Biochemist: This site on an RNA-binding protein from the Terrabacteria group is largely helical, with hydrophobic side chains lying among charges of both signs. How does an antibody Fv complement such a mixed surface?

The target is: MDKLGKILPQVLRRQPGGGRLLGTQVAVAFRSIIGAEPARLCDEVELRSGTLLVTTSSPALAHQLRLDAETIVERLNGLDLGRRVRALRVRIGRSTVVD

The starting Fv is: VH: EVKLLESGPGLVQPSQTLSLTCTVSGFSVTDYGVSWVRQPPGKGLEWIAAIFAGDLELYNSALKSRLSINRDTSKSQVFLKMNSLQTEDTAIYFCTRDENLSLLGYWGPGTMVTVSS VL: DIQMTQSPPSLSASLGDKVTITCQASQDIRKFLAWYQQKPGKAPRQLIRYASKLELGTPSRFSGSGSGRDFSFSISNVASEDIASYYCLQFLGGLTFGAGTKLEIK

This is the structural model for those sequences.
Amino acid sequence: MDKLGKILPQVLRRQPGGGRLLGTQVAVAFRSIIGAEPARLCDEVELRSGTLLVTTSSPALAHQLRLDAETIVERLNGLDLGRRVRALRVRIGRSTVVD
Amino acid sequence: EVKLLESGPGLVQPSQTLSLTCTVSGFSVTDYGVSWVRQPPGKGLEWIAAIFAGDLELYNSALKSRLSINRDTSKSQVFLKMNSLQTEDTAIYFCTRDENLSLLGYWGPGTMVTVSS
Amino acid sequence: DIQMTQSPPSLSASLGDKVTITCQASQDIRKFLAWYQQKPGKAPRQLIRYASKLELGTPSRFSGSGSGRDFSFSISNVASEDIASYYCLQFLGGLTFGAGTKLEIK
């Protein structure tokens, strides 16, 4: 009943893993904060136990994200997305799609 | 070239629902967010809502209970709905490309919405 | 929510003057502040990002400064094309515009 209720809560309740969707919103906000081009270099972005874990194969981006970590965390918490972020941690990883 | 264009009903009556469309070109709404900003005649700018990749939605807290935002990526369109309109909702409504949750660098020309009996 | 107090609400200046507009945030926003120009009948244009960084195409007579809670925007050598309203925007937590400053040339 689109007219009588908010469609978004009903959509979220229909999706398995509702708690993961809130963590996904933090990941989306993170990608928006750093911009589209840097976000494409982040292979994984996950919020686990208040720590946002970012995996990138770019050492330059990893360095910059570590320098900006406190600021990024402040901006994420300023959005009040229903999950608090305490820390940002960056791993230098690799694409696992290599044959 | 990045372009945004608003469309809406022009004149609406109080208590009705406003439906606005932002049609974009030159970028994907899966890569960049779109924000709505309004400006009552002779007054300042007020950010209203945004939608980003992954369907993250942000709303101005004072207006949130009356707003919904969504998009159709296949049509390159973003939609804003505002219910329970009042005359104070009379404004020019702009859509703008949001890059870093802050950098509203590309704007549409705006569309005037008048709420009047 | 983060509030922005912008002053003055209006200014009248002569050509060649220097004018200054201020914004104060209700909390520390570091440098997450932008400045916009809106000419009559037009969409706003971003002039300055991150408190002090000029956007491409912004004349050098425009400047911004500040961090934390207190921010300033200045136009040196005011020209007739500077007739506009000017707005700050905080973007640390959500998005909040200041109330605006209308600049007129006498």

Structural biologist: The structures and effects on binding are all computed, so treat them as plausible estimates rather than measurements. Antibody residues are marked heavy or light, and numbering is sequential along each chain.

Biochemist: Heavy A53 and G54, in CDR-H2, only graze target V28. Is my colleague justified in expecting heavy A53F/G54D to bind more poorly than the start?

Structural biologist: No, predicted binding is comparable. The phenylalanine lies against target R31, S32, G35 and A36, and the aspartate against V28. Lost contacts elsewhere, including light F32 against target R75, may offset this. The start remains the working design.

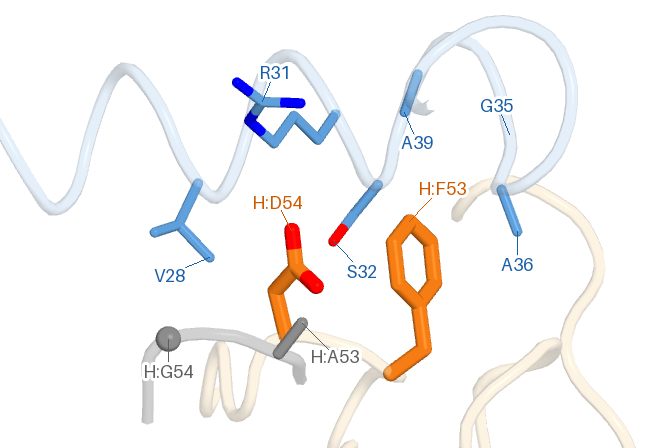
Heavy A53F/G54D near target V28, R31, S32 and A36, with old side chains gray, new ones orange and target residues blue. The close-ups each come from a single predicted structure, whose polar contacts are dashed; the description keeps to bonds found in a majority of the models.

Biochemist: Light F91, in CDR-L3, rests against target R75 and hydrogen-bonds to it through the backbone. How does light F91S affect the bound state?

Structural biologist: The modelled complex is stabilised, and this becomes the working design. Serine hardly reaches target R75, and other contacts disappear, so the contacts don't explain the gain.

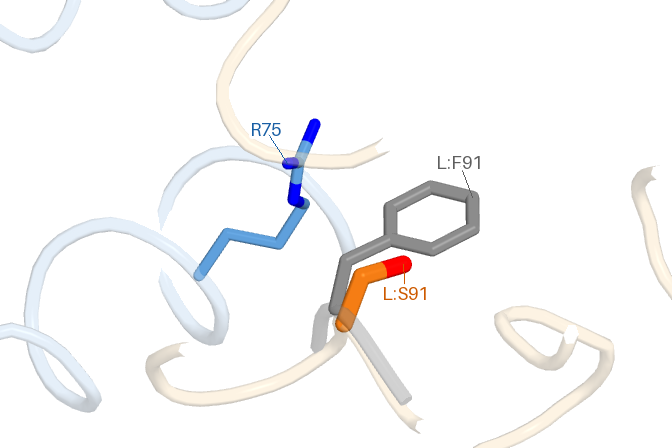
Light F91S beside target R75.

Biochemist: Heavy E57, in CDR-H2, has no lasting contact with the target. What would you expect heavy E57Q to do to binding, if anything?

Structural biologist: Probably nothing, and it isn't kept. Glutamine finds no steady partner either, suggesting that this charge matters little.

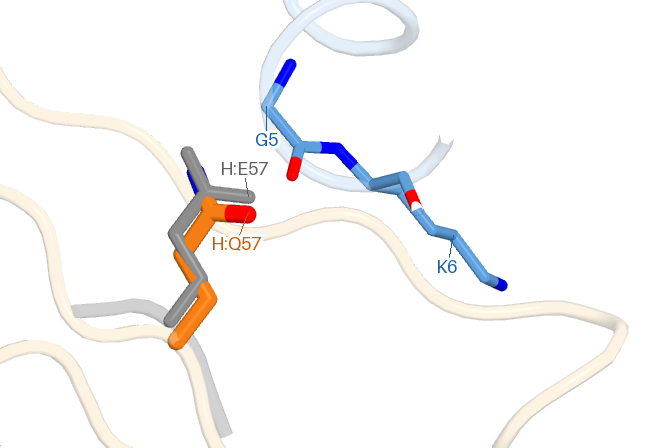
Heavy E57Q with target G5 and K6.

Biochemist: Light G94 just brushes target G78 and L79. Would swapping in light G94L be an upgrade?

Structural biologist: Yes, a predicted upgrade, and it joins the working design. Leucine meets target L79 and forms a backbone-to-backbone hydrogen bond with G78, while light S91 gains a backbone bond to target R75. Hydrophobic packing plausibly steadies CDR-L3 at this helix end.

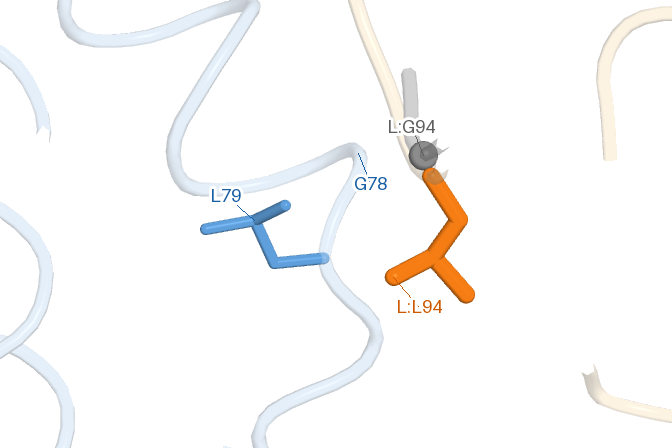
Light G94L beside target G78 and L79.

Biochemist: Light R30, in CDR-L1, forms salt bridges with target E70 and E74, and both touches and hydrogen-bonds to T71. My colleague expects light R30K to weaken binding. Do you?

Structural biologist: No, computed binding is similar, so arginine stays. Lysine retains the packing on target T71 and the bridge to E74, which may be enough.

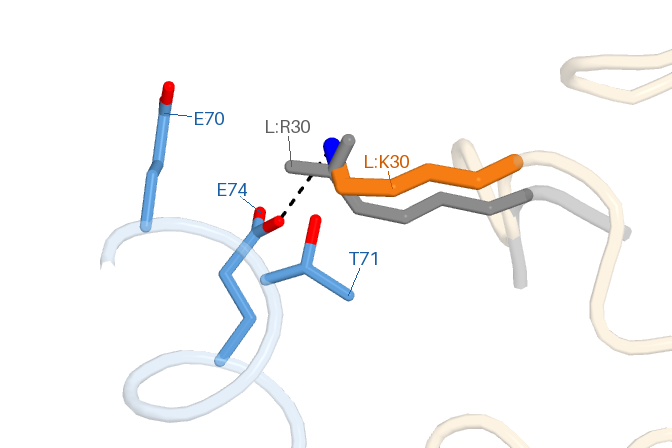
Light R30K with target E70, T71 and E74.

Biochemist: Light L94 now engages target L79 and the G78 backbone. How would you characterise the impact of light L94D?

Structural biologist: The predicted bound state is greatly destabilised. Aspartate scarcely contacts either residue, and heavy L58 also loses its packing against target L79. A carboxylate is probably costly to strip of water beside this hydrophobic patch.

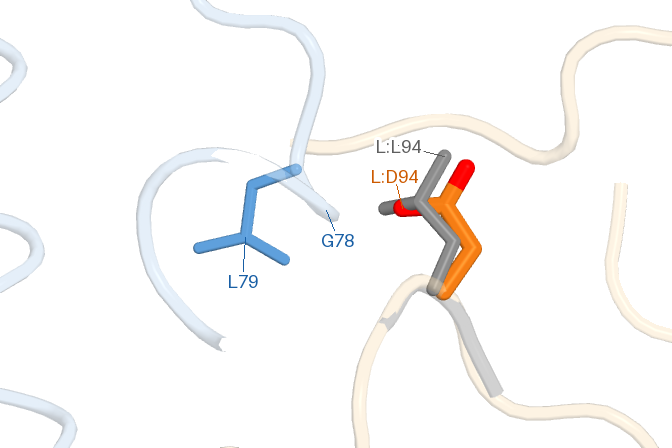
Light L94D beside target G78 and L79.

Biochemist: Heavy A53 skims target V28 and S32, while light R30 holds target E70, T71 and E74. What should heavy A53F/light R30K do to binding?

Structural biologist: Probably very little, so the working design stands. The ring contacts target R31, S32 and A36, while lysine keeps T71 packing and the E74 bridge but not the E70 bridge. More contact surface need not bring a gain.

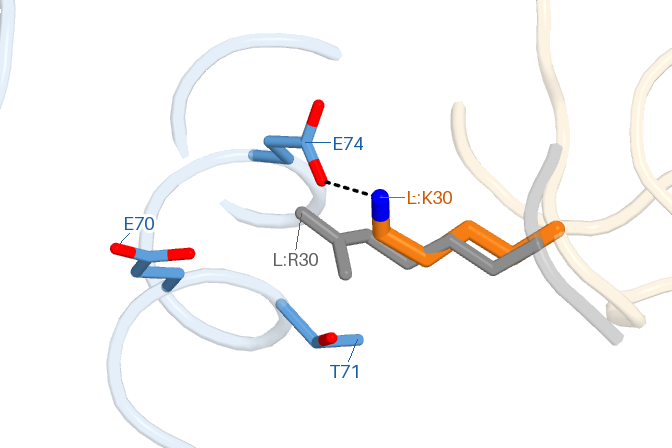
Light R30K near target E70, T71 and E74.

Biochemist: Heavy F52 leans on target S32, light R30 bridges those glutamates, and the light S91 backbone binds target R75. Is heavy F52Y with light R30S/S91Q an upgrade?

Structural biologist: No, a predicted downgrade. Tyrosine still meets target S32, but serine barely reaches E74 and glutamine barely reaches R75. Light L94 also slips off target L79. Losing the salt bridges is a plausible cause, though no substitution is isolated.

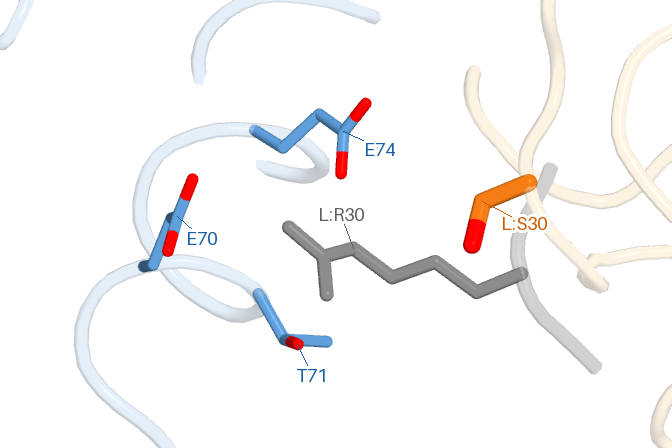
Light R30S with target E70, T71 and E74.

Biochemist: Given how lightly heavy A53 touches target V28 and S32, my colleague expects poorer binding from heavy A53F alone. Is that so?

Structural biologist: No, it is predicted to bind comparably and isn't adopted. Here the ring only skims those same residues, so its packing seems to vary with context.

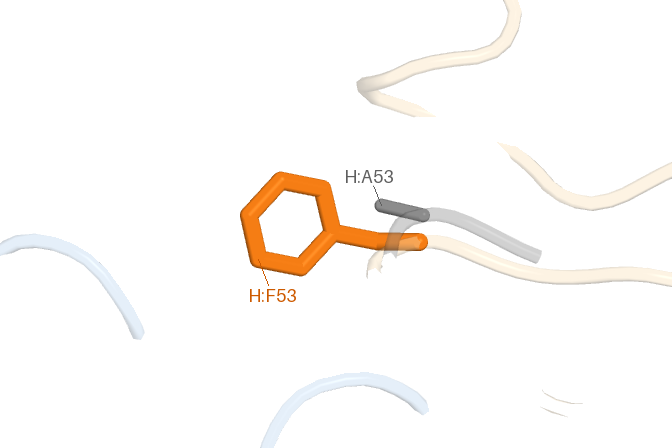
Heavy A53F, with no target residue close enough to be drawn.

Biochemist: Light L92 lies against target E74, and light L94 against target L79, with its backbone bonded to G78. What does light L92Q/L94I do to the bound state?

Structural biologist: It destabilises the modelled complex. Both new residues make only glancing contacts, and heavy L58 leaves target L79. Glutamine's polarity or isoleucine's branching near the backbone could be responsible.

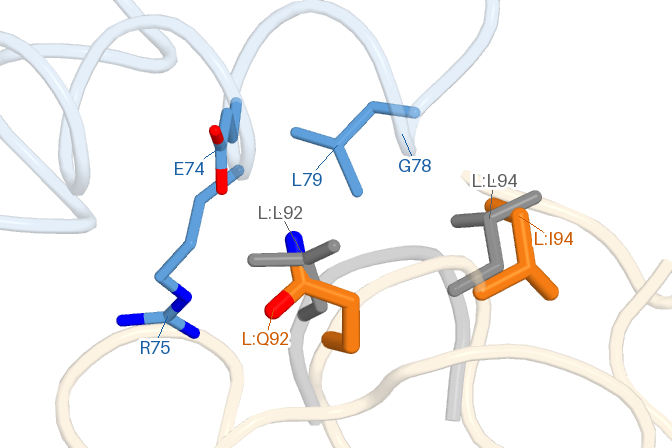
Light L92Q/L94I near target E74, R75, G78 and L79.

Biochemist: Heavy L56, in CDR-H2, sits on target A29. What do you expect from heavy L56R?

Structural biologist: Probably much weaker binding. No reliable pose emerges, so I can't describe new contacts. A long, charged side chain presumably suits the nonpolar surface around target A29 poorly.

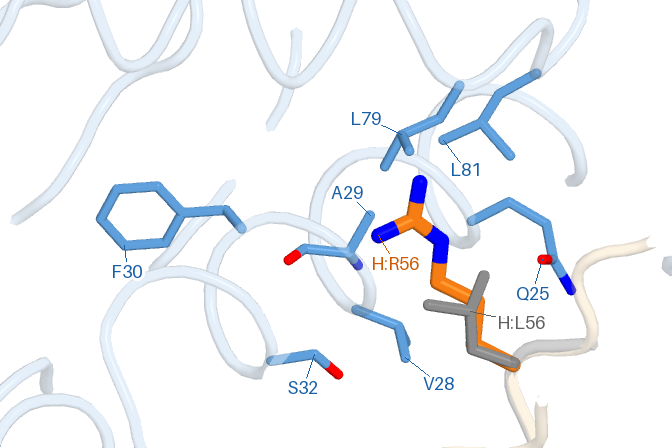
Heavy L56R laid onto the earlier design's pose, near target V28, A29, L79 and L81.

Biochemist: Nearby, heavy L58 touches target L79. Suppose someone swaps in heavy L58N. Is that an upgrade?

Structural biologist: No, a large downgrade in predicted binding. Asparagine almost loses target L79, and light S91 loses its backbone bond to target R75. A small polar amide likely cannot replace leucine-to-leucine packing.

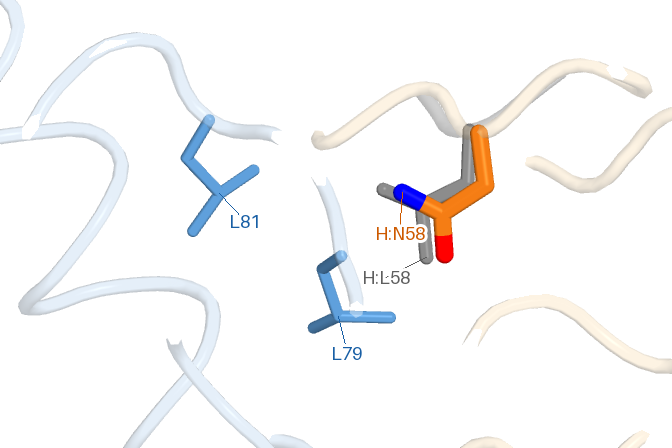
Heavy L58N beside target L79 and L81.

Biochemist: Back to light L94, on target G78 and L79. Does light L94Y bind more poorly, as my colleague expects?

Structural biologist: Yes, the prediction agrees. Tyrosine contacts target L79 and hydrogen-bonds to its backbone, but the bond to G78 is gone. Leucine's shape may seat this loop better than a ring does.

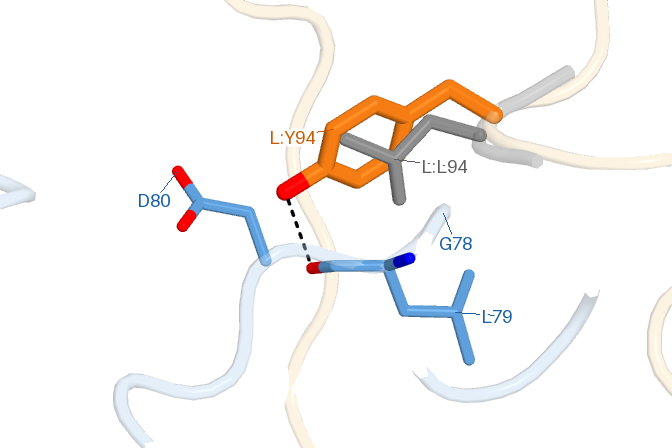
Light L94Y with target G78, L79 and D80.

Biochemist: Heavy Y59 has no steady target contact. In CDR-H3, heavy N100 and L101 use their backbones to hydrogen-bond to target R75, and the leucine also touches target I33 and L79. How does heavy Y59N/N100W/L101Q affect the complex?

Structural biologist: It is predicted to be strongly destabilised. Tryptophan keeps the bond to target R75, packs against S32 and I33, and bonds to the S32 backbone, but glutamine makes no lasting contact. Losing the hydrophobic leucine may dominate, though the substitutions can't be separated.

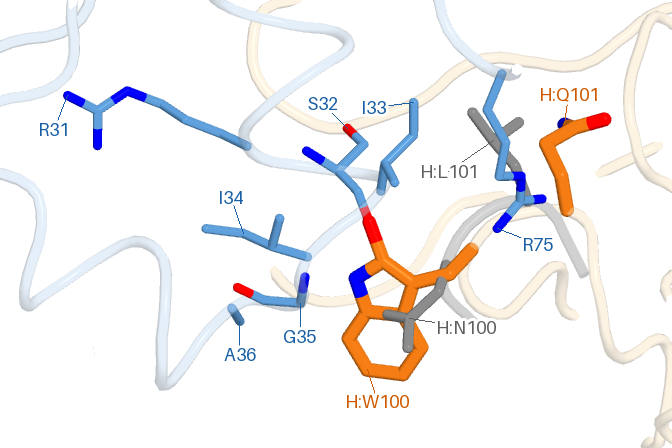
Heavy N100W/L101Q near target S32, I33 and R75.

Biochemist: Light L92 rests on target E74. What should light L92E do to binding strength?

Structural biologist: Probably weaken it greatly. The new carboxylate sits close to target E74, and light R30 loses its hydrogen bond to target T71. Repulsion between like charges is the likely reason.

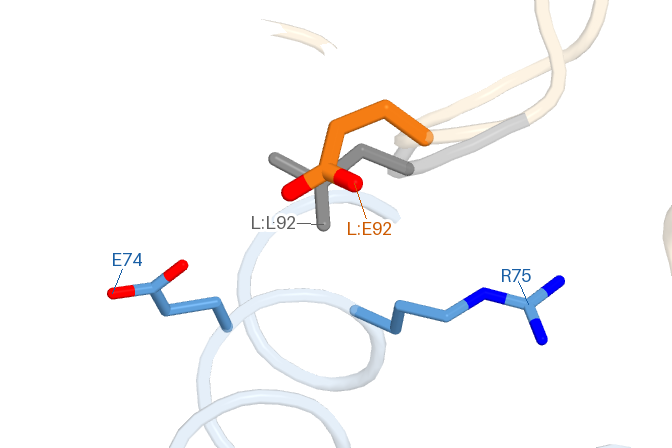
Light L92E beside target E74 and R75.

Biochemist: Heavy F52 contacts target S32, and heavy A53 grazes target V28 and S32. Would heavy F52S/A53F be an upgrade?

Structural biologist: Yes, a computed upgrade, and both enter the working design. Serine hydrogen-bonds to target S32, and the new ring covers R31, S32, G35 and A36. Heavy A53F alone makes no predicted difference, so the serine may help directly or by making room for its neighbour.

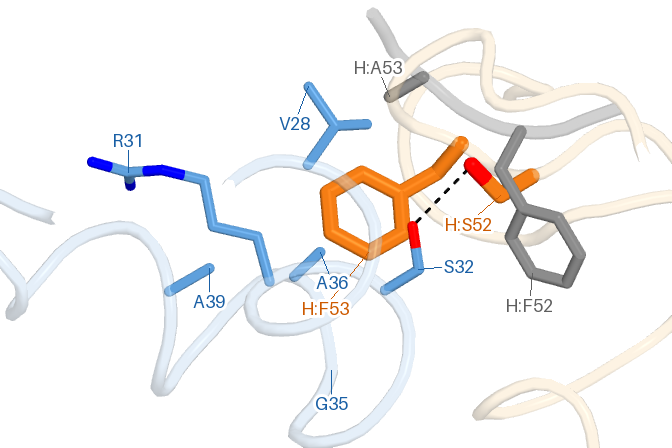
Heavy F52S/A53F near target R31, S32, G35 and A36.

Biochemist: Heavy G54 brushes target V28 and S32, light R30 engages target E70, T71 and E74, and light F32 lies on target T71 and R75. My colleague expects heavy G54D with light R30K/F32L to bind more poorly. Do you agree?

Structural biologist: No, predicted binding is stronger, and all three are carried forward. Aspartate packs against target V28 and forms a salt bridge with R31. Lysine bridges target E70 and E74, and leucine keeps the R75 contact. Heavy L56 also regains target V28. The new charge pair may contribute, but heavy G54D never appears alone, and its earlier pairing brings no gain.

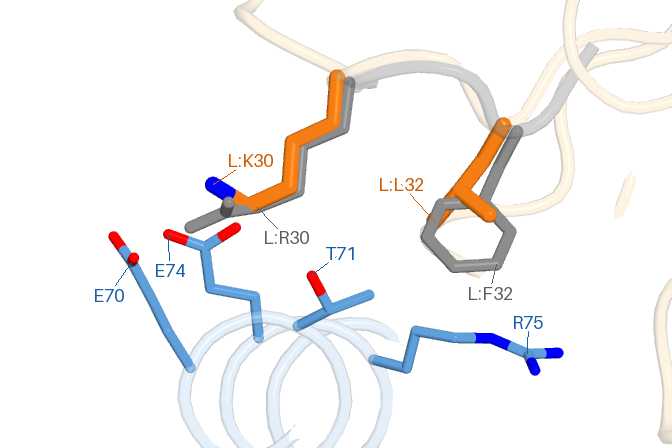
Light R30K/F32L with target E70, T71, E74 and R75.

Biochemist: Heavy L56 now covers target V28 and A29, while light G93 and L94 only skim target G78 and L79. What is the impact of heavy L56W with light G93S/L94M?

Structural biologist: The modelled bound state is destabilised, so the variant is dropped. Tryptophan spreads over target Q25, V28, A29 and L81, serine bonds to the G78 backbone, and methionine makes little contact. Light K30 loses its packing against target E70 and T71. Added bulk might shift the fit, but the contacts give no clear explanation.

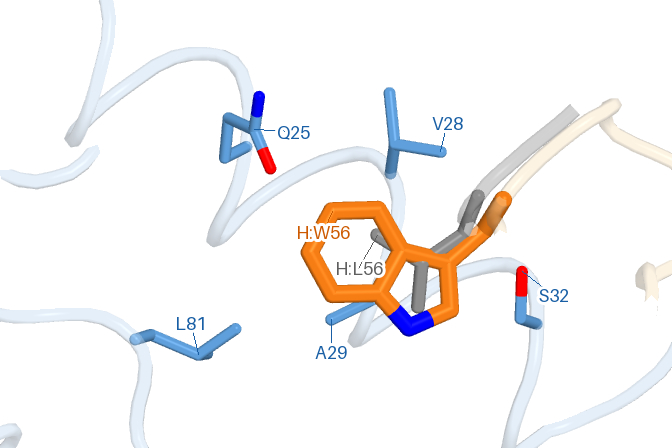
Heavy L56W near target Q25, V28, A29 and L81.

Biochemist: Which design comes out best overall?

Structural biologist: The one carrying heavy F52S/A53F/G54D and light R30K/F32L/F91S/G94L. It is predicted to bind far better than the start, with a confidently modelled interface.

Its sequence is: VH: EVKLLESGPGLVQPSQTLSLTCTVSGFSVTDYGVSWVRQPPGKGLEWIAAISFDDLELYNSALKSRLSINRDTSKSQVFLKMNSLQTEDTAIYFCTRDENLSLLGYWGPGTMVTVSS VL: DIQMTQSPPSLSASLGDKVTITCQASQDIKKLLAWYQQKPGKAPRQLIRYASKLELGTPSRFSGSGSGRDFSFSISNVASEDIASYYCLQSLGLLTFGAGTKLEIK

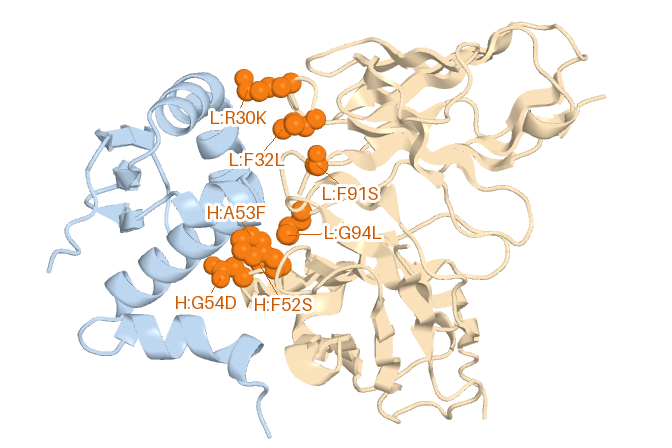
The whole final complex, with the target pale blue, the binder pale orange and side chains that differ from the start as orange spheres.

Biochemist: So what does this target want from a binder?

Structural biologist: The predictions favor leucines on its hydrophobic surface: heavy L56 on target V28 and A29, and heavy L58 on target L79. Leucine is also preferred at light 94, although its contact ends up slight. Around target S32, they favor a small hydrogen-bonding residue at heavy 52 together with an aromatic at heavy 53.

They also favor complementary charges: heavy D31 and D54 facing target R40 and R31 respectively, and lysine or arginine at light 30 facing target E70 and E74. Target R75 is held by the backbones of heavy N100, heavy L101 and light S91, with light L32 packed against it and light L92 against neighbouring target E74.

They argue against acids at light 92 or 94, arginine at heavy 56, and polar amides in place of the interface leucines. Larger rings can add contacts without improving predicted binding.